# Variants of a minibinder against ribonuclease P protein

The target was the ribonuclease P protein component from Chloroflexota.

Target sequence: MIAYDNQILKLKKNTDYKVVWDKGVKKVSNNMILLYLVNKKDYSRIGISSVRNYGTAVERNKIIRRIKSILYLYNFIPGKDIVLVAKKKSKSIKYENLKDEIKDLLTKSYLIHQ

Starting binder sequence: NEEEEKKKEKEIKEKGVGLLFESALEFFNDVTDEKKAEKMFKKITKELNAAAAKVEAAAKEYTGDREEKAEKVLKDFEGKLEEIIEEMAKQ

Computed backbone of the complex, before any changes:
Amino acid sequence: MIAYDNQILKLKKNTDYKVVWDKGVKKVSNNMILLYLVNKKDYSRIGISSVRNYGTAVERNKIIRRIKSILYLYNFIPGKDIVLVAKKKSKSIKYENLKDEIKDLLTKSYLIHQ
Amino acid sequence: NEEEEKKKEKEIKEKGVGLLFESALEFFNDVTDEKKAEKMFKKITKELNAAAAKVEAAAKEYTGDREEKAEKVLKDFEGKLEEIIEEMAKQ
Repeated sequence: MIAYDNQILKLKKNTDYKVVWDKGVKKVSNNMILLYLVNKKDYSRIGISSVRNYGTAVERNKIIRRIKSILYLYNFIPGKDIVLVAKKKSKSIKYENLKDEIKDLLTKSYLIHQ
Repeated sequence: NEEEEKKKEKEIKEKGVGLLFESALEFFNDVTDEKKAEKMFKKITKELNAAAAKVEAAAKEYTGDREEKAEKVLKDFEGKLEEIIEEMAKQ
């Protein structure tokens, strides 16, 4: 399974994000929104986004890069389309706290291997 | 030509759906309660699906005002979201 090699395959299309919203499981936490859906593929895809009016382009790019770096720490269970969305509060969160929050979301939703 | 018009259709649809998605998610910035979030997702999903269908229809019209029509759909959708939030605040 290629999805187990720590490469994150991208969920690129906004229309794919919409499908995950429409049919998927939805979770909220202090700094994040998690959406996910079974995709019937033999690999998982991950999209990273933010809420509208998150902040400056620099701030938005920074949080997206931080989330991406955190996701590379894990091996994802295949067959899932996953969308992680940063809330505005995430601009001020420390890296370690964001990492713990994301791990908790992914673990409780059975999206990553132990 | 036909191929260029299909490319524009896809671009308008992707941009419009993306903006609808980000606008809907903005209302969850201050929501951490799972039951409140579930109620919000249910109400917003109905409006999001209707708005996405309208964006797709506008993008297919192959007219010079497709982008303007898609923008109007977004504004109308945002107005409906404000109504939902106001109604939920009374509960």

All structures and binding effects described here were predicted by computation, and none was measured.

## Variant 1: p.Thr32Ser/p.Leu48Gln

The pair p.Thr32Ser/p.Leu48Gln scored far below the starting sequence, which remained the working design. Binder loop residue Thr32 had touched target Asn30, while Leu48 in helix 2 lay against target Lys18 and Trp21. The variant could not be placed reliably. A polar amide may suit the tryptophan surface poorly, but neither edit was tested alone.

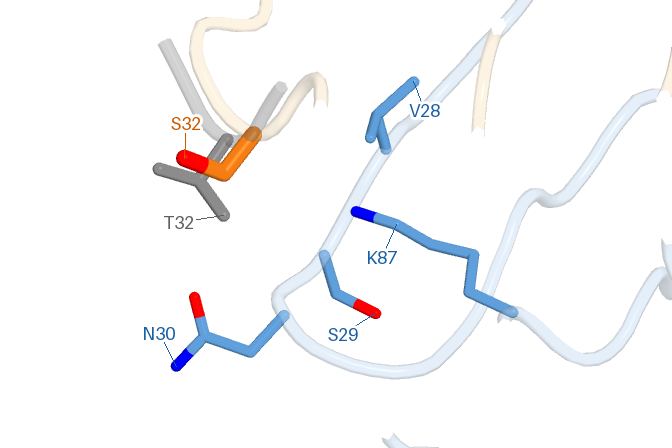
The p.Thr32Ser site near target Asn30 and Lys87, with the old side chain gray, the new one orange and target residues blue. Dashes in these pictures mark polar contacts in a single prediction; the text follows the consensus of the predictions, so the two can differ.

## Variant 2: p.Ala24Ile

The calculation disfavored p.Ala24Ile. Either side chain at this helix 1 position met target Trp21, but with isoleucine, binder Leu25 lost target Trp21 and Ile33, and binder Ser23 lost its hydrogen bond to target Arg52. The added bulk probably displaced its neighbors.

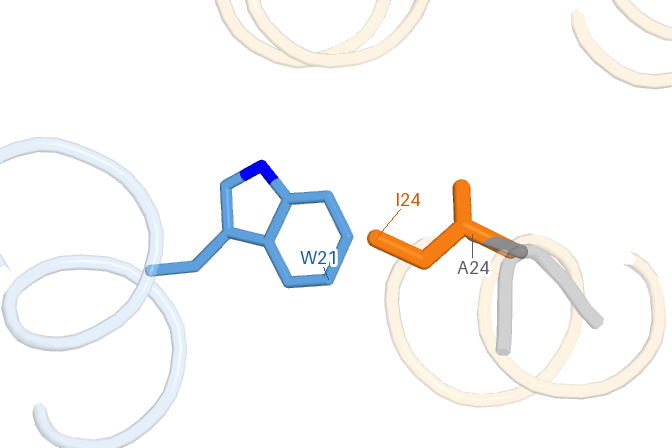
The p.Ala24Ile edit beside target Trp21.

## Variant 3: p.Glu14Gln/p.Val31Tyr

With p.Glu14Gln/p.Val31Tyr, the modelled interface deteriorated sharply. Binder Glu14 in helix 1 had hydrogen-bonded to target Asn14 and Thr15, including their backbone, whereas glutamine only grazed Asn14. Binder loop residue 31 kept its backbone bond to target Lys87. This pointed to the missing carboxylate, a good partner for backbone NH groups at the start of a helix, though the edits were not separated.

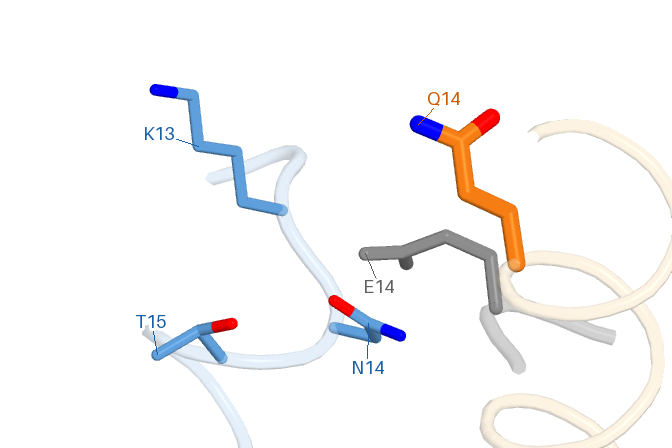
The p.Glu14Gln edit with target Lys13, Asn14 and Thr15.

## Variant 4: p.Thr45Ile

The helix 2 edit p.Thr45Ile was expected to reduce affinity. Isoleucine still contacted target Trp21 and also reached Asp22, but lacked the hydroxyl needed for threonine's hydrogen bond to the tryptophan. Binder Glu14 also lost its bonds to the target backbone. The extra nonpolar surface apparently did not compensate.

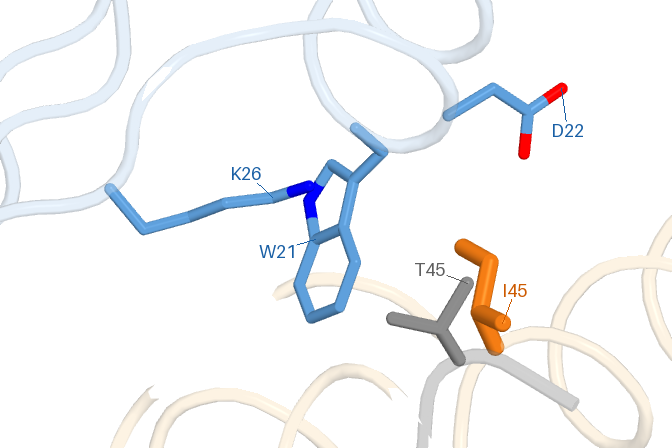
Target Trp21, Asp22 and Lys26 around p.Thr45Ile.

## Variant 5: p.Phe28Glu

The edit p.Phe28Glu was predicted to be severely damaging. Late in binder helix 1, the ring had rested on target Trp21 and Ile33. Glutamate gave no dependable binding arrangement, plausibly because burying a charge against these nonpolar side chains is costly.

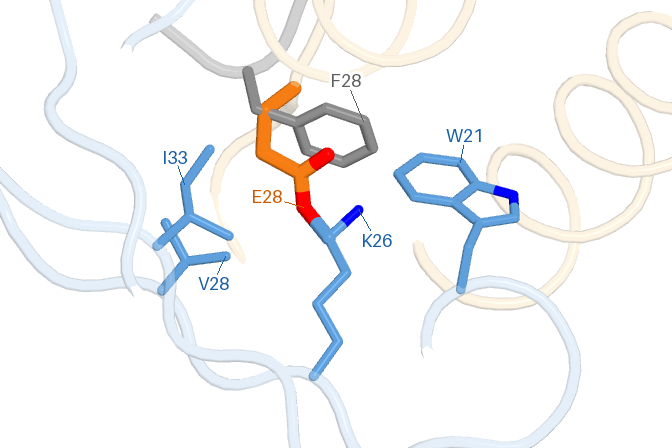
The p.Phe28Glu site facing target Trp21, Val28 and Ile33.

## Variant 6: p.Phe41Asp

In helix 2, p.Phe41Asp scored far below the working design. Phenylalanine had covered target Trp21, Lys26, Val28 and Leu35, and with aspartate no convincing complex emerged. A short, charged side chain presumably could not stand in for the ring on this largely hydrophobic patch.

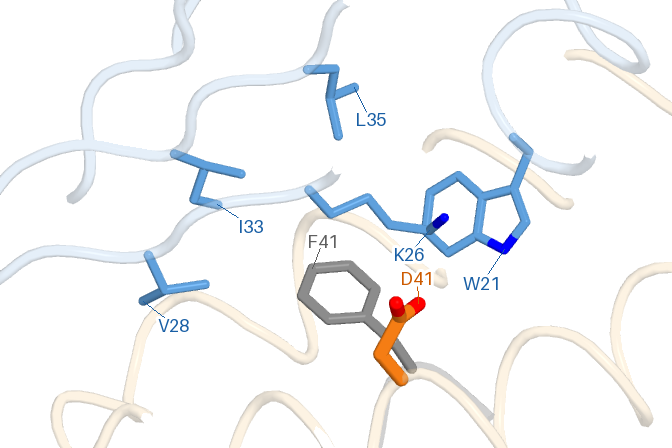
The p.Phe41Asp edit among target Trp21, Lys26, Val28 and Leu35.

## Variant 7: p.Phe21Asp

The calculation strongly disfavored p.Phe21Asp. From binder helix 1, Phe21 had nestled among target Tyr17, Trp21, Leu35 and Val83. The binder's placement became uncertain with aspartate, suggesting that this site also depended on nonpolar packing.

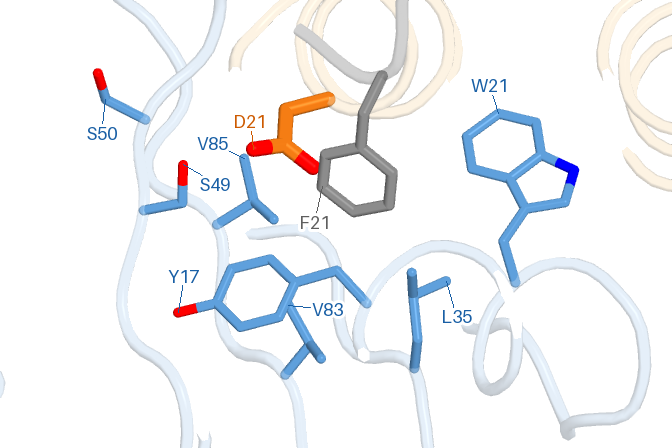
The p.Phe21Asp variant laid onto the earlier pose, near target Tyr17, Trp21, Leu35 and Val83.

## Variant 8: p.Glu26Ala

The modelled interface improved with p.Glu26Ala. The helix 1 glutamate had contacted target Arg52, hydrogen-bonded to Asn53 and formed a salt bridge with Lys88. Alanine only brushed target Val51 and Arg52, while binder Glu22 gained a hydrogen bond to target Ser49. The old polar contacts may not have repaid the cost of shedding water. This variant became the working design.

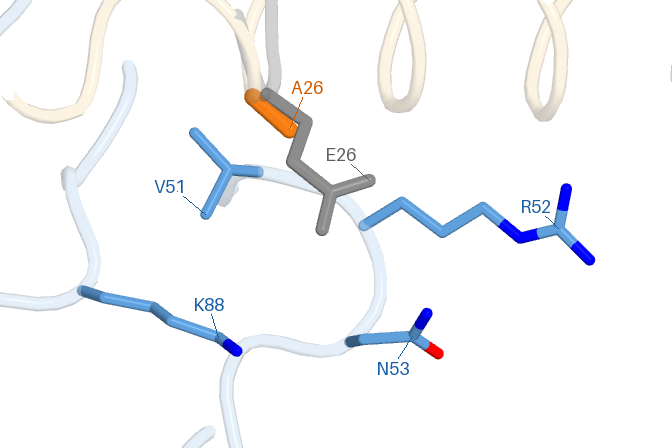
The p.Glu26Ala edit near target Val51, Arg52, Asn53 and Lys88.

## Variant 9: p.Ala52Gln

Adding p.Ala52Gln was expected to reduce affinity. The helix 2 glutamine kept alanine's contact with target Lys18 and added a hydrogen bond. That lysine gained contact with binder Leu48 but lost binder Val17, so the new bond may have drawn it into a less useful position.

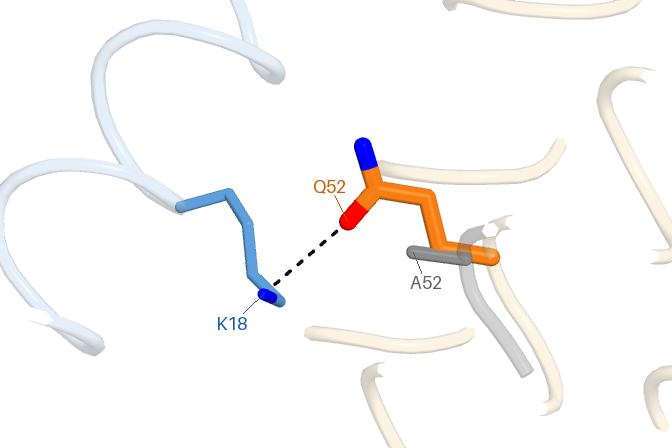
The p.Ala52Gln edit beside target Lys18.

## Variant 10: p.Glu22Arg/p.Glu38Asn

Together, p.Glu22Arg/p.Glu38Asn scored above the working design. In helix 1, binder residue 22 gave up its hydrogen bond to target Ser49 and its salt bridge with Arg60, but kept its backbone pairing with Arg52. The new arginine hydrogen-bonded to target Ser50 and the Val51 backbone and lay along Val51, Arg52 and Arg60, perhaps outweighing the nearby like charge. Binder Asn38 in helix 2 skimmed target Lys26, where glutamate had made no lasting contact. Both edits were carried forward, their separate contributions unknown.

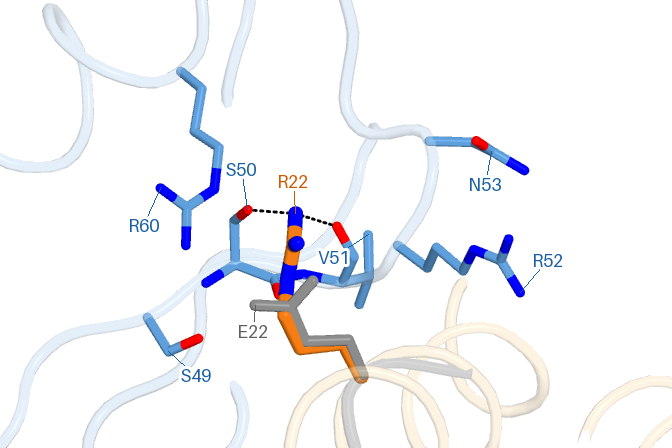
Target Ser50, Val51, Arg52 and Arg60 around p.Glu22Arg.

## Variant 11: p.Ala37Leu/p.Leu48Val

The helix 2 pair p.Ala37Leu/p.Leu48Val was predicted to be highly damaging. Binder Leu37 extended beyond alanine's partner, target Val28, to Lys26 and Lys27, and binder residue 48 still met target Trp21. Farther away, binder Glu14 lost its bonds to the target backbone. Either size change could have altered how the binder sat.

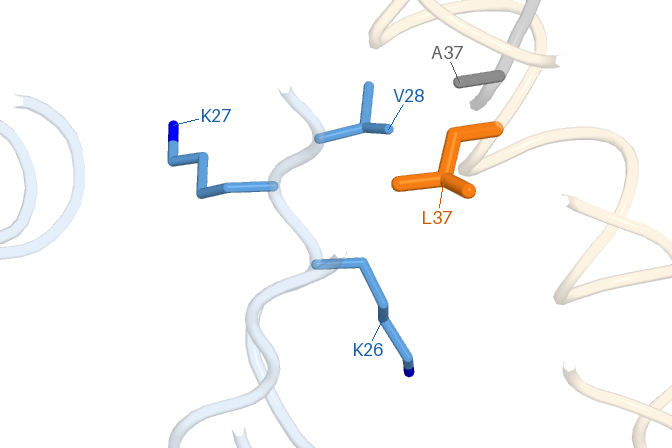
The p.Ala37Leu edit against target Lys26, Lys27 and Val28.

## Variant 12: p.Val17Thr/p.Thr32Asp

The modelled interface deteriorated with p.Val17Thr/p.Thr32Asp. In helix 1, binder residue 17 kept target Asn14 and Lys18 but lost Thr15, on which binder Glu14 also loosened its hold. Binder Asp32 replaced a steady loop contact with target Asn30 by glancing ones. Both losses may have mattered.

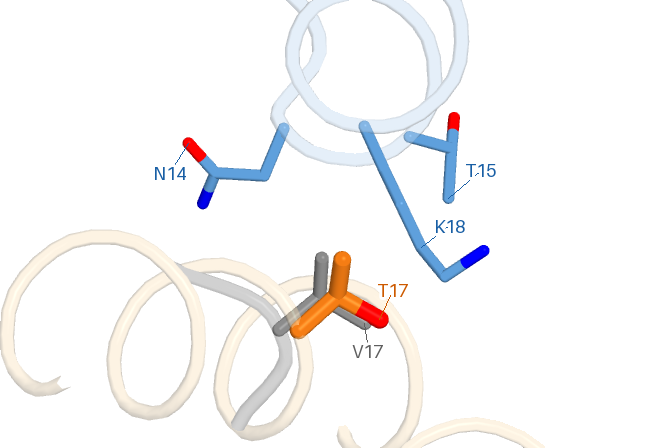
The p.Val17Thr site with target Asn14, Thr15 and Lys18.

## Variant 13: p.Leu25Tyr/p.Ala26Tyr

The helix 1 edits p.Leu25Tyr/p.Ala26Tyr were expected to reduce affinity greatly. Binder Leu25 had touched target Trp21, Ile33 and Val85; tyrosine instead lay among Tyr17, Trp21, Leu35 and Val83. Binder Tyr26 engaged target Arg52 more closely than alanine had. However, the binder shifted and its Glu14 lost hydrogen bonds to target Asn14, suggesting that the added bulk did not fit the earlier arrangement.

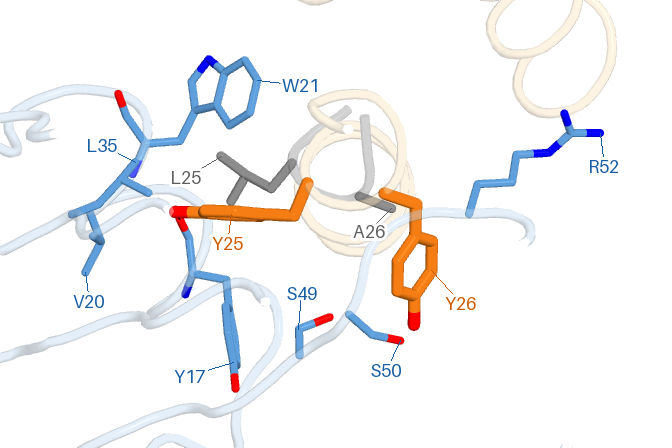
The p.Leu25Tyr/p.Ala26Tyr edits near target Tyr17, Trp21 and Arg52, with the old binder laid onto the new pose.

## Variant 14: p.Ala37Gly

The variant p.Ala37Gly scored far below the working design. Alanine's methyl group had rested on target Val28, and without it the complex could not be modelled with confidence. Glycine may also have destabilized binder helix 2 through its greater backbone freedom.

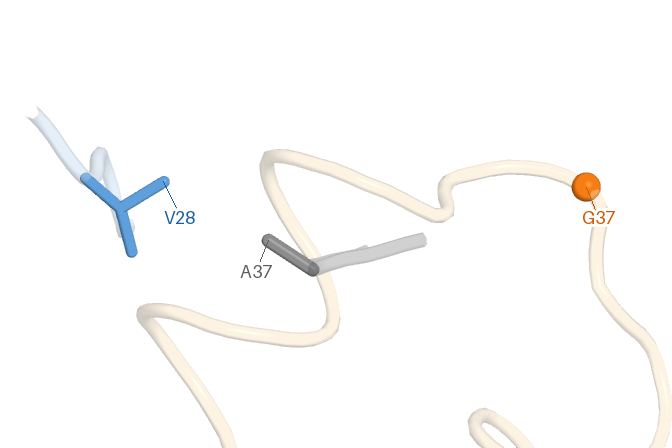
The p.Ala37Gly variant laid onto the earlier pose beside target Val28.

## Variant 15: p.Phe41Trp

The edit p.Phe41Trp was disfavored by the calculation. The larger ring retained target Trp21 and Lys26 but exchanged Val28 for Ile33 and Leu35. Elsewhere, binder Phe21 lost target Val85, and binder Glu14 lost its bond to the backbone of target Thr15. Accommodating the indole seemingly strained the fit.

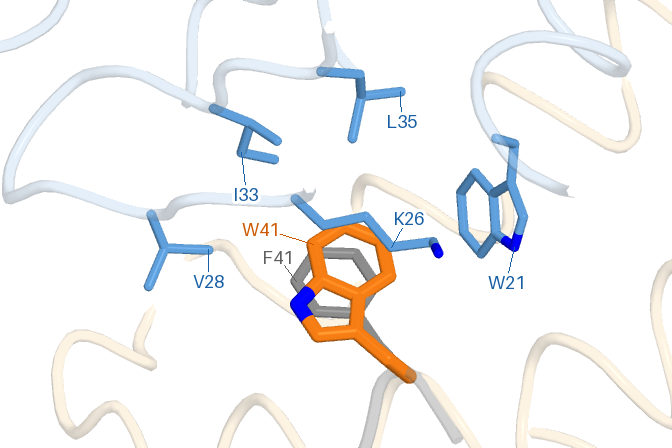
The p.Phe41Trp edit among target Trp21, Lys26, Val28, Ile33 and Leu35.

## Variant 16: p.Phe41Val

With p.Phe41Val, the modelled interface deteriorated severely. Valine reached target Trp21 and Lys26 but no longer Val28, the binder moved, and its Glu14 lost hydrogen bonds to target Asn14. Alongside the aspartate and tryptophan variants, this implied that the site needed phenylalanine's size and shape as well as its hydrophobicity.

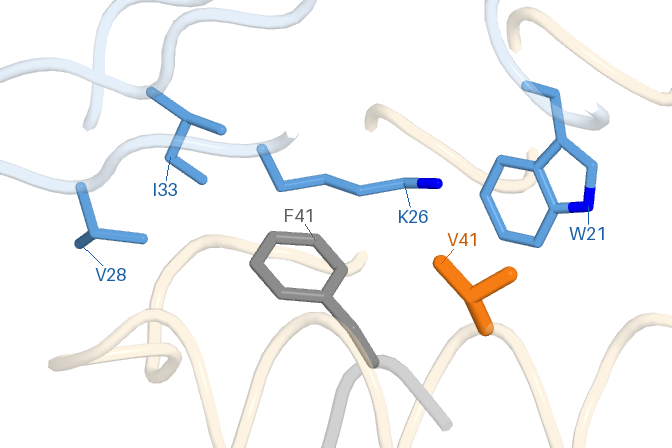
Target Trp21, Lys26 and Val28 around p.Phe41Val.

## Variant 17: p.Leu25Ala

The edit p.Leu25Ala was expected to enhance affinity and entered the working design. Alanine surrendered leucine's contacts with target Trp21, Ile33 and Val85 and met Val51 instead. Binder Ala26 also settled against that valine, and binder Phe28 regained target Trp21 and Ile33. Less bulk may have let helix 1 seat better, consistent with the result for the tyrosine pair.

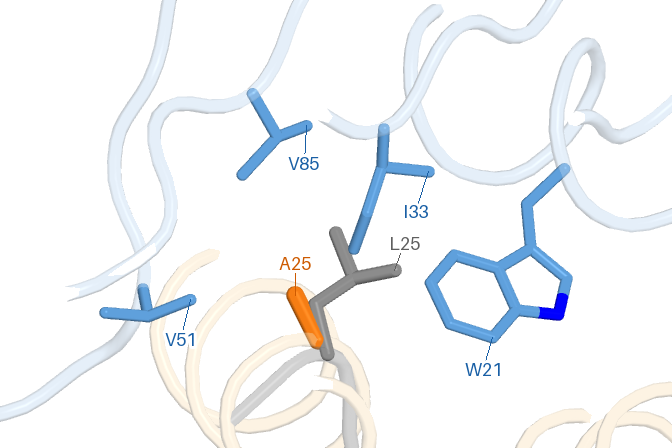
The p.Leu25Ala site with target Trp21, Ile33, Val51 and Val85.

## Variant 18: p.Phe28Asn

The calculation heavily disfavored p.Phe28Asn. Asparagine touched target Ile33 and Lys87, but the contact with Trp21 and the backbone hydrogen bond to Lys87 disappeared. Binder Ala25 and Asn29 also left target Val51. Since glutamate had fared poorly here too, losing the ring probably mattered regardless of charge.

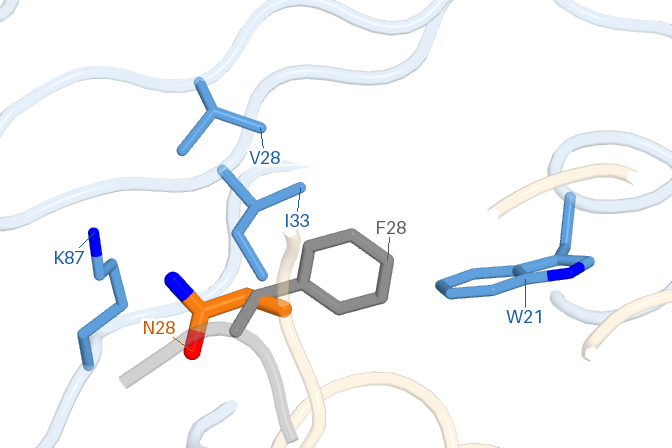
The p.Phe28Asn edit near target Trp21, Ile33 and Lys87.

## Variant 19: p.Asn29Asp

The edit p.Asn29Asp was predicted to be tolerated, scoring about level with the working design, and was not adopted. At the end of helix 1, aspartate preserved the hydrogen bond to the backbone of target Lys88, although it and binder Ala25 lost target Val51. Either side chain can accept such a bond, which may explain the similar outcome.

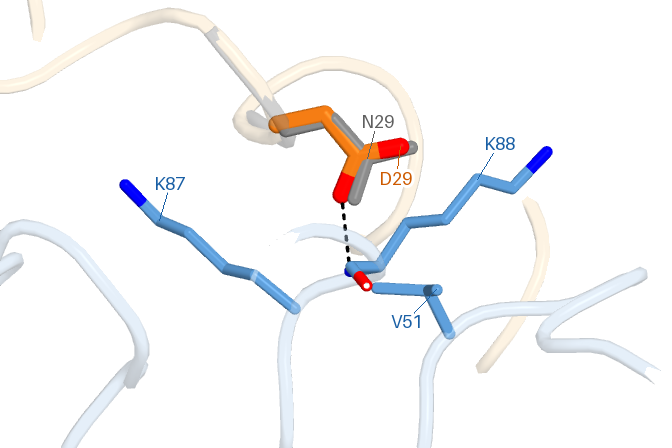
The p.Asn29Asp edit with target Val51, Lys87 and Lys88.

## The final design and the target's preferences

The best design was variant 17, carrying p.Glu22Arg/p.Leu25Ala/p.Glu26Ala/p.Glu38Asn. It scored far above the start, and its interface was predicted with confidence.

Final binder sequence: NEEEEKKKEKEIKEKGVGLLFRSAAAFFNDVTDEKKANKMFKKITKELNAAAAKVEAAAKEYTGDREEKAEKVLKDFEGKLEEIIEEMAKQ

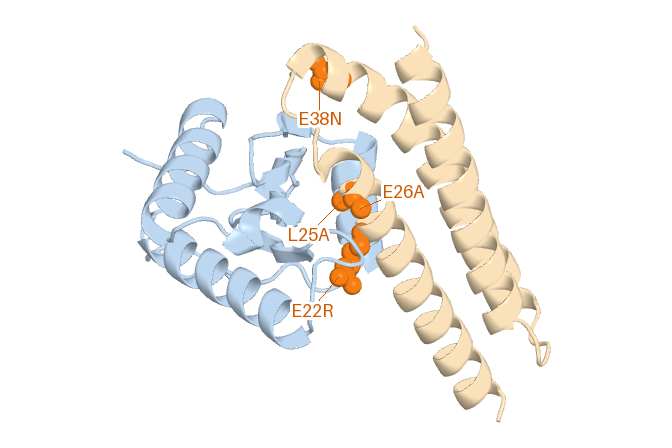
The whole final complex, with the target pale blue, the binder pale orange and side chains that differ from the start as orange spheres.

The predictions favored phenylalanines at binder positions 21, 28 and 41, surrounding target Trp21 and covering the adjacent nonpolar strands. Around this core they favored specific polar partners: binder Thr45 for the tryptophan and, on less direct evidence, binder Glu14 for the backbone of target Asn14 and Thr15. Binder Arg22, along target Ser50 to Arg52, was favored in combination with binder Asn38, and position 29 accepted asparagine or aspartate.

Alanine was the preferred residue among those tried at binder positions 24, 25, 26, 37 and 52, probably because it let the helices and their neighboring side chains sit close to the target. The calculations argued against polar or charged replacements for the phenylalanines, resizing residue 41, glycine at 37, and added bulk that gained local contacts while loosening the rest of the interface.